# Designing an antibody Fv against the Cro transcriptional regulator

Target, the Cro transcriptional regulator: MSSFKTIISHCGVIHIAKAAKISPRAVYKWLARDCLPRTEFTGETNYSEIISDLSGGTYSPDEVRAAGRYQPNQAA

Starting Fv: VH: EVQLLQSGAELVRPGALVKLSCKASGFTITSISVHWVKQRPEQGLEWFGWILPKYDYTIYDPKFQGKASITADTSSNTAYLQLSSLTSEDTAVYYCAGAKLRHTEFPYWGQGTSVTVSS VL: DVLMTQTPLSLPVSLGDQASISCRSSQSLVASNGDNYLEWYLQKPGQSPKLLIYKASNRASGVPDRFSGSGSGTDFTLKISRVEAEDLGVYYCFQGLHYPATFGGGTKLEIK

In silico complex, binder last:
């Protein structure tokens, strides 16, 4: 299983930001927190699909979501 | 019926510019990635770049940076390859190939466009 | 760049023979999900390449079962159990996992 940092680095912060139509700063915030934003897990955003597309399928949307899921015991 | 239809053969002089087209039919071009492959006479296949039209996102082989420009027009369902500053080394057949999103294999190929650079 | 080395460069056969083509990559083609991202294509004279095998061992739609792919990591093999006239042409291995994507140099399958 690949880490969230590995997945983001594979695609590139700038490329993800452009494809998702968000600022690179938002993607760097994901990296600092080692997770995707809450909106990805409520279904409001589709960042996992976008990252999967950019990877050429190296990572499935489910893999991206799993790697980017908030881990309370790990984060504390 | 899913196909990629490429523009016709080009005979051009050195230093010229040419723009080749690759029109998708039977699907929308945003449902695939479009890859460009060069084949010089009696030589092998050489991949040199791709575009994801859905995101207007391109990756080039560094050796082709400045030579090749890959674009797509989603309204016409067409990808384009522009080659600049042509030399005899650019004489080749140029293929467009399509992959489903998140796939590396190319089940879809255009018929190829022959470009001949002659003085 | 990932170097894809095919052997042999030329493979003369009689119809009905078994043929075996090797592809060796300079880097692992194993993705994080465990799949081997290696493809095989056939280009017949005057034609576009045609996909035969994807992810090392899966036959593409419409490809006869006499074609099989195997291997992992850096070493891959395409086998044709009984060569037919329609199988003649140049075979290429390909990887799209690492950029730039790269083809092997090709193996020409031809009649003795």
């Amino acid at each position: 299983m690949s880490s969230f940092k590995t997945i983001i680095s594979h695609c590139g912060v700038i490329h993800i930001a452009k494809a998702a139509k968000i600022s690179p700063r938002a993607v760097y915030k994901w990296l600092a927190r080692d997770c995707l934003p809450r909106t990805e897990f409520t279904g409001e955003t589709n960042y996992s699909e976008i990252i999967s597309d950019l990877s050429g399928g190296t990572y499935s949307p489910d893999e991206v979501r799993a790697a980017g899921r908030y881990q309370p015991n790990q984060a504390a | 019926e899913v196909q990629l239809l490429q523009s016709g053969a080009e005979l051009v002089r050195p230093g010229a510019l040419v723009k080749l087209s690759c029109k998708a039919s039977g699907f929308t071009i945003t449902s695939i990635s479009v890859h460009w492959v060069k084949q010089r006479p009696e030589q092998g296949l050489e991949w040199f770049g791709w575009i994801l039209p859905k995101y207007d996102y391109t990756i080039y082989d560094p050796k082709f940076q400045g030579k090749a420009s890959i674009t797509a027009d989603t309204s016409s369902n067409t990808a384009y390859l522009q080659l600049s500053s042509l030399t005899s080394e650019d004489t080749a057949v140029y293929y467009c190939a399509g992959a489903k999103l998140r796939h590396t294999e190319f089940p879809y190929w255009g018929q190829g466009t022959s470009v001949t650079v002659s003085s | 760049d990932v170097l894809m080395t095919q052997t042999p460069l030329s493979l003369p056969v009689s119809l009905g023979d078994q043929a075996s083509i090797s592809c060796r990559s300079s880097q692992s083609l194993v993705a994080s999900n465990g799949d081997n991202y290696l493809e095989w294509y056939l280009q017949k004279p005057g034609q576009s390449p045609k996909l035969l095998i994807y992810k090392a061992s899966n036959r593409a739609s419409g490809v006869p079962d006499r074609f099989s792919g195997s291997g992992s990591g850096t070493d891959f093999t395409l086998k044709i159990s009984r060569v037919e006239a329609e199988d003649l042409g140049v075979y290429y291995c390909f990887q799209g996992l690492h950029y730039p994507a790269t083809f092997g140099g090709g193996t020409k399958l031809e009649i003795k």

All structures here are computed, and every gain, loss or tie in binding is a prediction rather than a measurement.

## CDR-H3 and the light-chain loops

The first variant pairs H:R102M with L:Y37L (H: and L: mark the binder's heavy and light chains, each numbered sequentially; unprefixed residues are the target's). H:Arg102, in CDR-H3, forms a salt bridge with Asp53, hydrogen-bonds to Ser52 and the Glu49 backbone, and lies against Gly57 and Pro61. L:Tyr37, in CDR-L1, grazes Gly57. Should the binder carry these swaps, its predicted affinity falls steeply from that of the parent, the best design so far. No reliable bound structure emerges. Methionine has arginine's flexibility without its charge, a plausible cause, though L:Y37L may contribute.

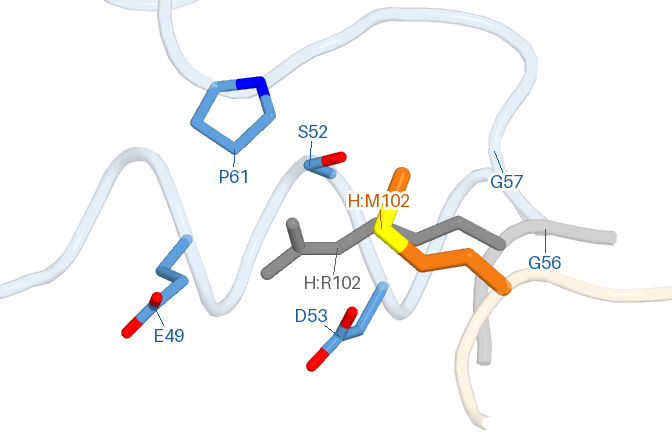
H:R102M near Glu49, Ser52, Asp53, Gly56, Gly57 and Pro61, with the old side chain gray, the new one orange and target residues blue. Throughout, dashed lines are the polar contacts of just the one model drawn; the text goes by what most predictions agree on, which may be fewer bonds.

Next come H:W50Y and L:A31Q. H:Trp50, in CDR-H2, only brushes Leu54, and L:Ala31, in CDR-L1, has no stable contact. This variant is predicted to bind about as strongly as the parent, which stays. H:Tyr50 hydrogen-bonds to the Leu54 backbone, and L:Gln31 to the backbone of Gly57 and Thr58. Such bonds may do little more than replace those made with water.

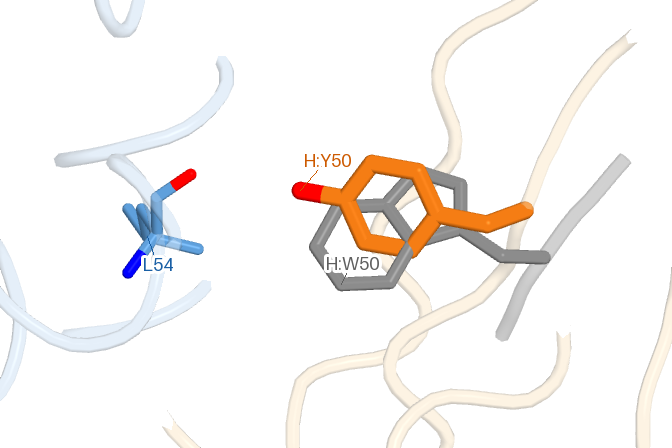
H:W50Y beside Leu54.

L:S32N and L:Y37F both alter CDR-L1, where L:Ser32 rests on Tyr59 and L:Tyr37 skims Gly57. The computed verdict is stabilizing for binding, and this becomes the parent. L:Asn32 hydrogen-bonds to Ser2, while L:Phe37 still just skims Gly57. Elsewhere, H:Leu101 settles against Asp53 and H:Arg102 gives up its bond to Ser52. The gain may come from a small shift in fit, and neither swap can claim it alone.

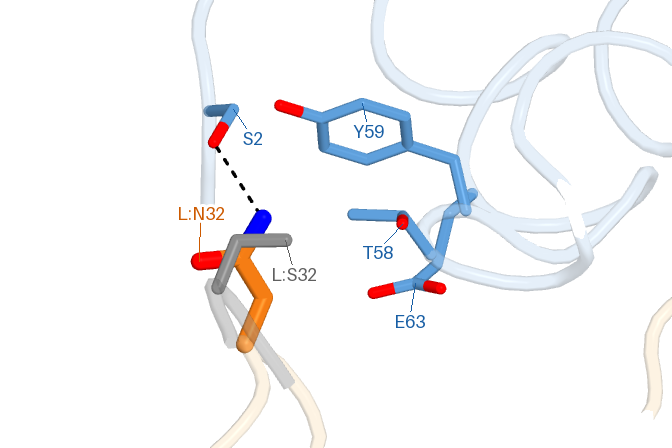
L:S32N with Ser2, Thr58, Tyr59 and Glu63.

H:P53A changes a CDR-H2 proline with no lasting target contact, and L:N32S removes the asparagine bonded to Ser2. With both, affinity is expected to hold steady, and the parent is kept. H:Ala53 is also out of contact, L:Ser32 bonds to Glu63, and H:Leu101 leaves Asp53. Either small polar residue seems able to find a partner at L:32, so the Ser2 bond looks dispensable.

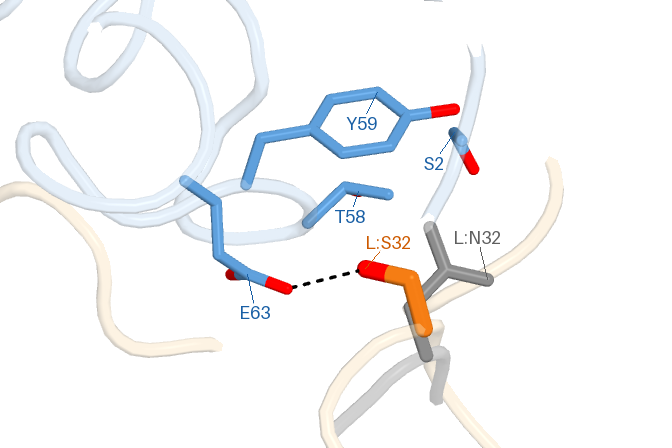
L:N32S with Ser2, Thr58, Tyr59 and Glu63.

## CDR-H2 and the helical surface

H:D56Y replaces a CDR-H2 aspartate at the edge of Lys18, and H:L101N replaces the CDR-H3 leucine lying against Asp53. The variant appears in the model to bind far less strongly than the parent and is dropped. It yields no trustworthy complex, so contacts cannot say whether the bulky ring, the lost charge or the more polar residue at H:101 is responsible.

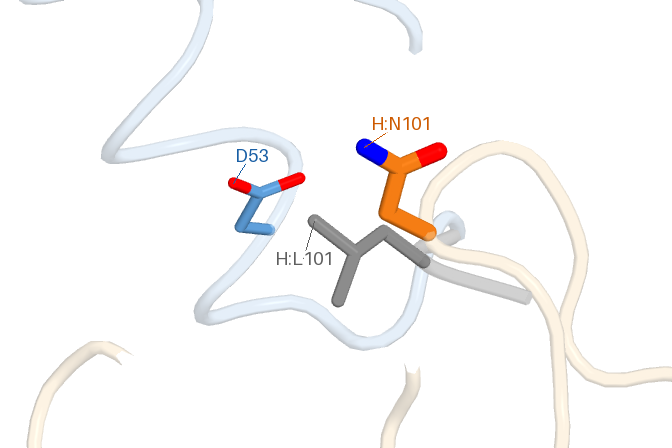
H:L101N beside Asp53.

H:D56E lengthens that same aspartate near Lys18, while L:Y99L replaces a CDR-L3 tyrosine that lightly touches Ser55 and Gly56. The predicted effect is neutral, leaving the parent in place. H:Glu56 reaches Lys18 to form a salt bridge, and L:Leu99 makes no steady contact. An ion pair between flexible side chains may be worth little, or the second swap may offset it.

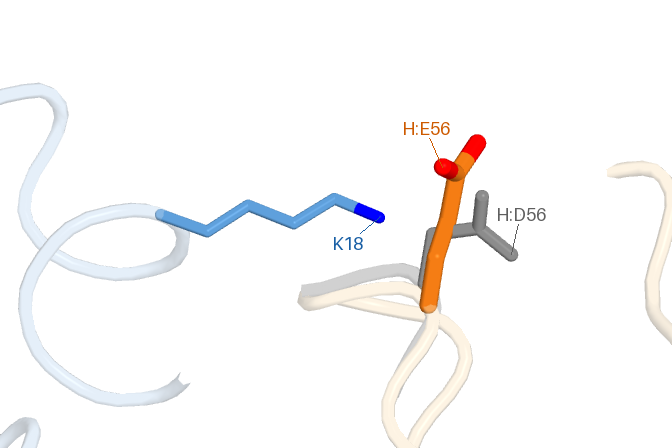
H:D56E beside Lys18.

H:Y57L replaces the CDR-H2 tyrosine resting on His15 and Leu54, and L:F37Y restores the hydroxyl to the ring near Gly57. Given these swaps, modelled affinity rises, and both are carried forward. H:Leu57 keeps those partners and adds Lys18, while L:Tyr37 now sits against Thr58. H:Ile59 meets His15, H:Arg102 forms a salt bridge with Glu49, and H:His103 makes a backbone hydrogen bond with Gly56, although H:Leu101 leaves Asp53. A compact, branched side chain may let the binder sit closer to the helices than a rigid ring does.

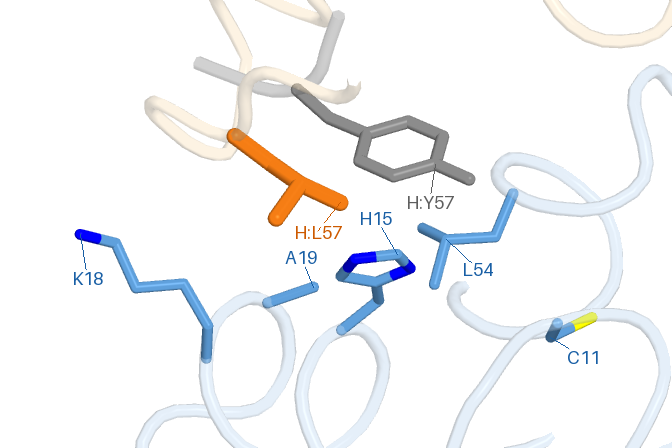
H:Y57L with Cys11, His15, Lys18, Ala19 and Leu54.

H:Y55L comes with L:L97I. H:Tyr55, in CDR-H2, covers Ala19, Ile50, Asp53 and Leu54 and hydrogen-bonds to Asp53; L:Leu97, in CDR-L3, leans on Thr58. The prediction is that this variant binds much more weakly than the parent, so it is set aside. H:Leu55 holds only Ile50. H:Leu52 slips from Leu54 to Asp53, and H:Leu57 loses His15 and Leu54. Since L:Ile97 keeps Thr58 and adds a backbone hydrogen bond to His10, the missing tyrosine is the likelier cause.

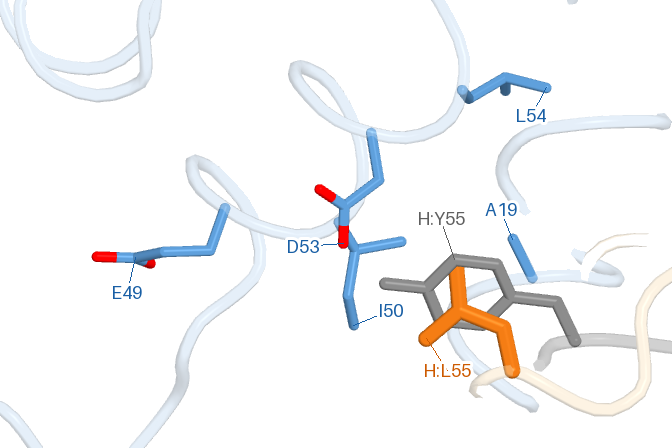
H:Y55L with Ala19, Glu49, Ile50, Asp53 and Leu54.

H:K54R alters the CDR-H2 lysine paired with Asp53, and H:L57Y returns a ring to the spot against His15, Lys18 and Leu54. The computed verdict is destabilizing, and the parent stands. H:Arg54 finds no steady partner despite its charge, and H:Tyr57 loses Lys18, which pairs with H:Asp56 instead. The links from H:Ile59 to His15, H:Arg102 to Glu49 and H:His103 to Gly56 disappear. They arrived with H:Leu57, which suggests they depend on it, though the lost lysine bridge could also explain the decline.

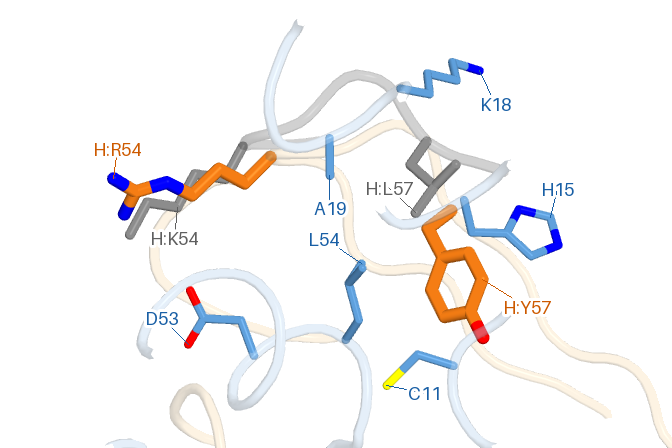
H:L57Y and H:K54R with Cys11, His15, Lys18, Ala19, Asp53 and Leu54.

## CDR-L3 and CDR-H2 around Leu54

H:W50V shrinks the tryptophan that brushes Leu54, and L:Y99R replaces a tyrosine that now has no stable contact. Should the binder carry both, its affinity is predicted to rise, and this is the new parent. H:Val50 stays clear of the target, but L:Arg99 hydrogen-bonds to the backbone of Cys11 and Leu54, and H:Leu101 returns to Asp53. Arginine's long, positive side chain suits exposed backbone carbonyls. Removing the tryptophan may make room for it, but the swaps are not tested apart.

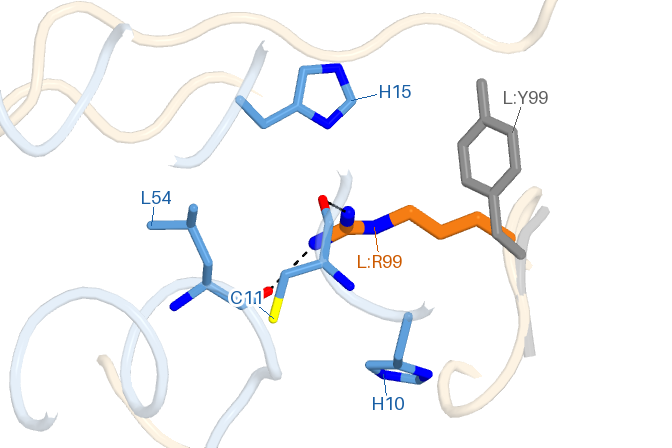
L:Y99R with His10, Cys11, His15 and Leu54.

H:Y55F removes the hydroxyl from the tyrosine that bonds to Asp53 and covers Ala19, Ile50 and Leu54. With it, H:L57Y replaces the leucine on His15, Lys18 and Leu54. This variant seems, by computation, to bind far less strongly than the parent and is not kept. No dependable binding arrangement is found. Earlier designs bind in the model with H:Tyr57, so suspicion falls mainly on the hydroxyl.

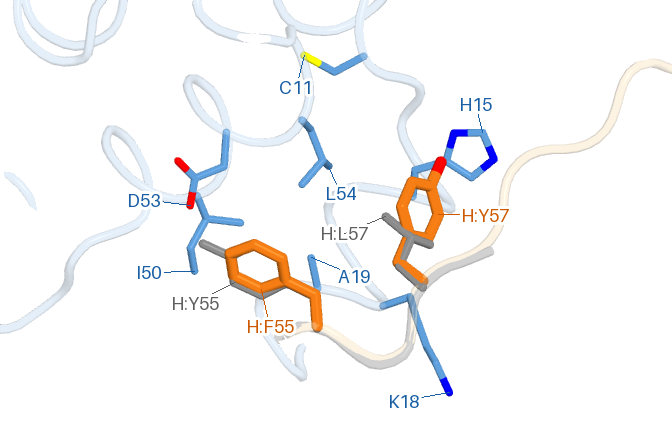
H:Y55F and H:L57Y, laid onto the parent's pose, with Cys11, His15, Lys18, Ala19, Ile50, Asp53 and Leu54.

## CDR-H3 at Glu49 and Asp53

H:R102S shortens the arginine that bridges Glu49 and Asp53 and lies along Ser52, Gly57 and Pro61. L:Y37N replaces the ring on Thr58. The predicted effect is strongly destabilizing, so the parent remains. H:Ser102 hydrogen-bonds to Asp53 and, backbone to backbone, to Gly57, but the salt bridges are gone. L:Asn37 loses touch with the target, L:Ala31 moves onto Thr58, and L:Asn32 loses a bond it makes to Glu63 in the parent. Small polar groups apparently cannot replace the long cation and the ring together.

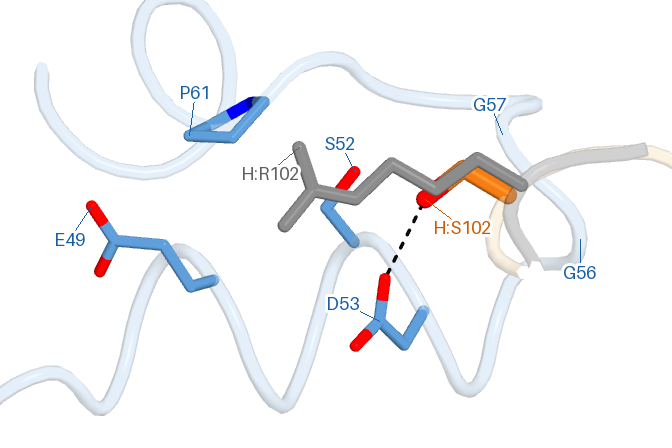
H:R102S with Glu49, Ser52, Asp53, Gly56, Gly57 and Pro61.

H:R102K puts lysine in place of the arginine bridging those acids, and H:I59M changes the CDR-H2 isoleucine on His15. With these swaps, predicted affinity holds steady, and the parent is unchanged. H:Lys102 reproduces the arginine's salt bridges and packing, and H:Met59 stays on His15. H:Leu52 adds contact with Asp53, and L:Arg99 with the His10 backbone. What counts at H:102 is probably reach and positive charge.

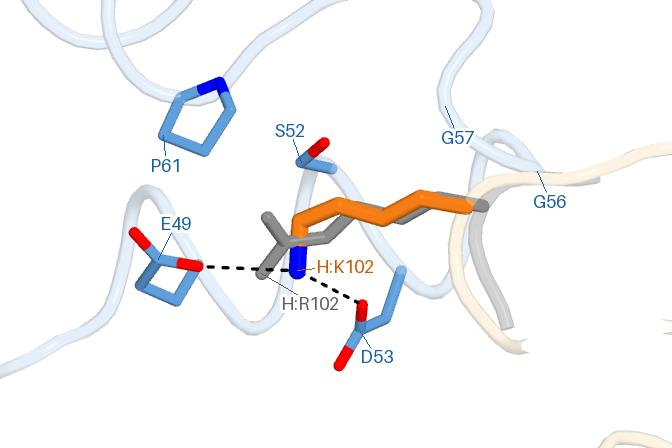
H:R102K with Glu49, Ser52, Asp53, Gly56, Gly57 and Pro61.

H:R102V and H:H103N replace the bridging arginine and its neighbor, whose backbone bonds to Gly56. The variant is expected to bind much less strongly than the parent and is discarded. Both new residues merely graze Gly56 and Gly57. H:Leu101 gains a backbone bond to Gly57, but H:Tyr55 loses Leu54, L:Asn32 loses Glu63 and L:Leu97 loses Thr58. This fits the idea that a cation at H:102 steadies the wider interface, though H:H103N may share the blame.

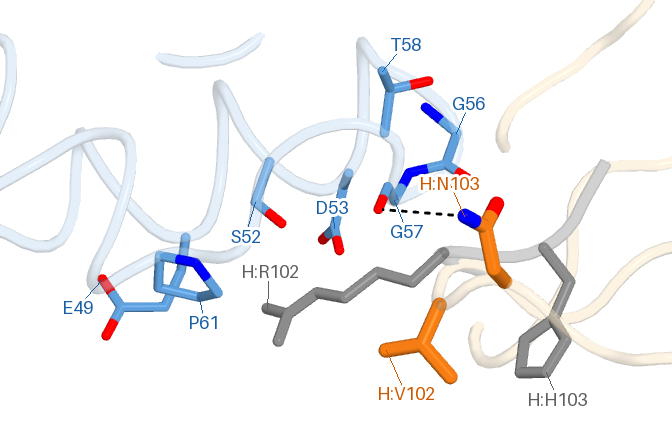
H:R102V and H:H103N with Glu49, Ser52, Asp53, Gly56, Gly57, Thr58 and Pro61.

H:L101F enlarges the leucine against Asp53, and L:Y37L replaces the tyrosine on Thr58. The computed verdict is a large loss of binding, and neither swap is retained. H:Phe101 still touches Asp53, while L:Leu37 has no steady contact. H:Arg102 regains its bond to Ser52, but H:His103 and H:Thr104 come away from Gly56, and H:Leu52 from Leu54. The added bulk may displace CDR-H3, or the lost ring may leave the target's loop unsupported.

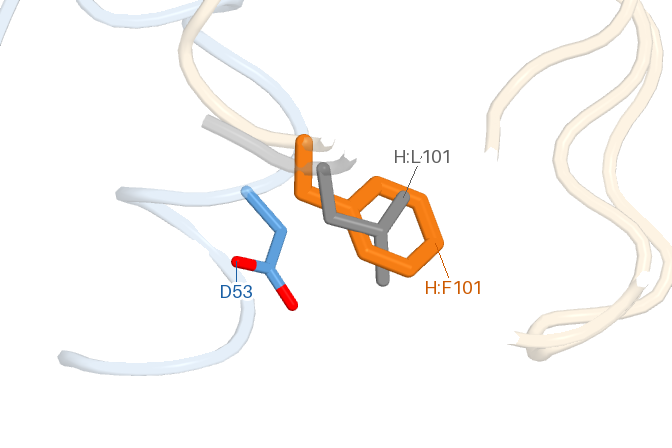
H:L101F beside Asp53.

## CDR-H2 around His15

H:L57V trims the leucine on His15, Lys18 and Leu54, while H:I59F enlarges the isoleucine on His15. Carrying both, the binder is predicted to keep about the same affinity, so the parent stays. Each new residue keeps its predecessor's partners. H:Asp56 engages Lys18 and H:Leu52 reaches Asp53, while H:His103 and H:Thr104 leave Gly56 and L:Asn32 leaves Tyr59. These changes may cancel out, and valine appears to serve much as leucine does.

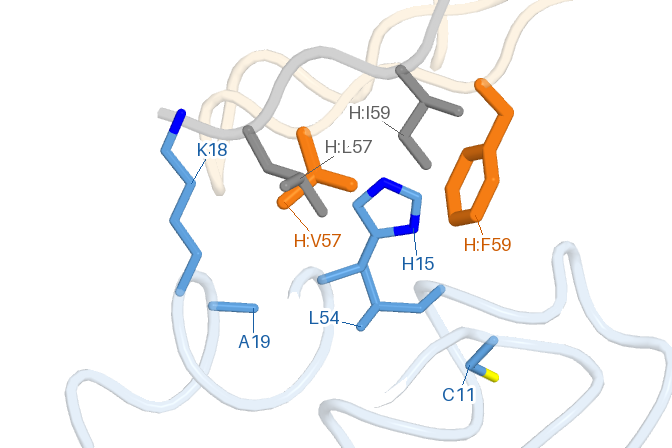
H:L57V and H:I59F with Cys11, His15, Lys18, Ala19 and Leu54.

H:Y55R replaces the tyrosine spanning Ala19, Ile50, Asp53 and Leu54, and H:L57F replaces the leucine on His15, Lys18 and Leu54. The model suggests that this variant binds less strongly than the parent, and it is not adopted. H:Arg55 forms a salt bridge with Asp53 and keeps Ile50 and Leu54, but misses Ala19. H:Lys54 loses its own bridge and H:Leu101 leaves Asp53, so the new cation may simply displace existing partners. Despite small gains nearby, H:Phe57 lacks Lys18 and H:Ile59 leaves His15, as happens with H:Tyr57.

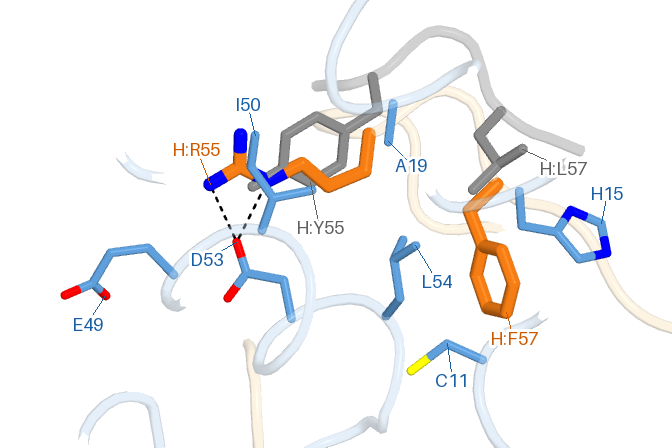
H:Y55R and H:L57F with Cys11, His15, Ala19, Glu49, Ile50, Asp53 and Leu54.

## What the target wants from a binder

The best design carries H:W50V, H:Y57L, L:S32N and L:Y99R. It is predicted to bind far better than the start, with a confidently modelled interface.

Final Fv: VH: EVQLLQSGAELVRPGALVKLSCKASGFTITSISVHWVKQRPEQGLEWFGVILPKYDLTIYDPKFQGKASITADTSSNTAYLQLSSLTSEDTAVYYCAGAKLRHTEFPYWGQGTSVTVSS VL: DVLMTQTPLSLPVSLGDQASISCRSSQSLVANNGDNYLEWYLQKPGQSPKLLIYKASNRASGVPDRFSGSGSGTDFTLKISRVEAEDLGVYYCFQGLHRPATFGGGTKLEIK

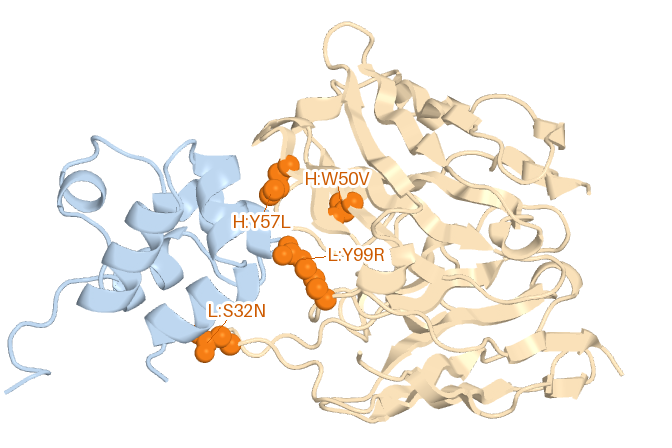
The whole final complex, target pale blue and binder pale orange, with side chains that differ from the start as orange spheres.

The predictions favor a binder centered on Asp53 and Leu54. H:102 wants a long cation, arginine or lysine, to bridge Glu49 and Asp53. H:55 wants tyrosine, which covers the hydrophobic patch of Ala19, Ile50 and Leu54 while bonding to Asp53. H:Lys54 and H:Leu101 also engage Asp53, and H:Leu52 rests on Leu54.

Near His15, they favor leucine or valine at H:57 and accept several hydrophobic residues at H:59. L:Arg99, together with H:Val50, suits the backbone of Cys11 and Leu54. Along the loop from Gly56 to Tyr59, the favored arrangement has H:His103 and H:Thr104 at Gly56, an aromatic L:37 and L:Leu97 by Thr58, and a small polar L:32.

Because the swaps come in pairs, the cautions are inferences. The predictions argue most against an uncharged H:102, loss of H:Tyr55 and a nonaromatic L:37, and more tentatively against a ring at H:57 or replacing H:Lys54 or H:Leu101. Extra polar contacts at the rim do not reliably improve predicted binding.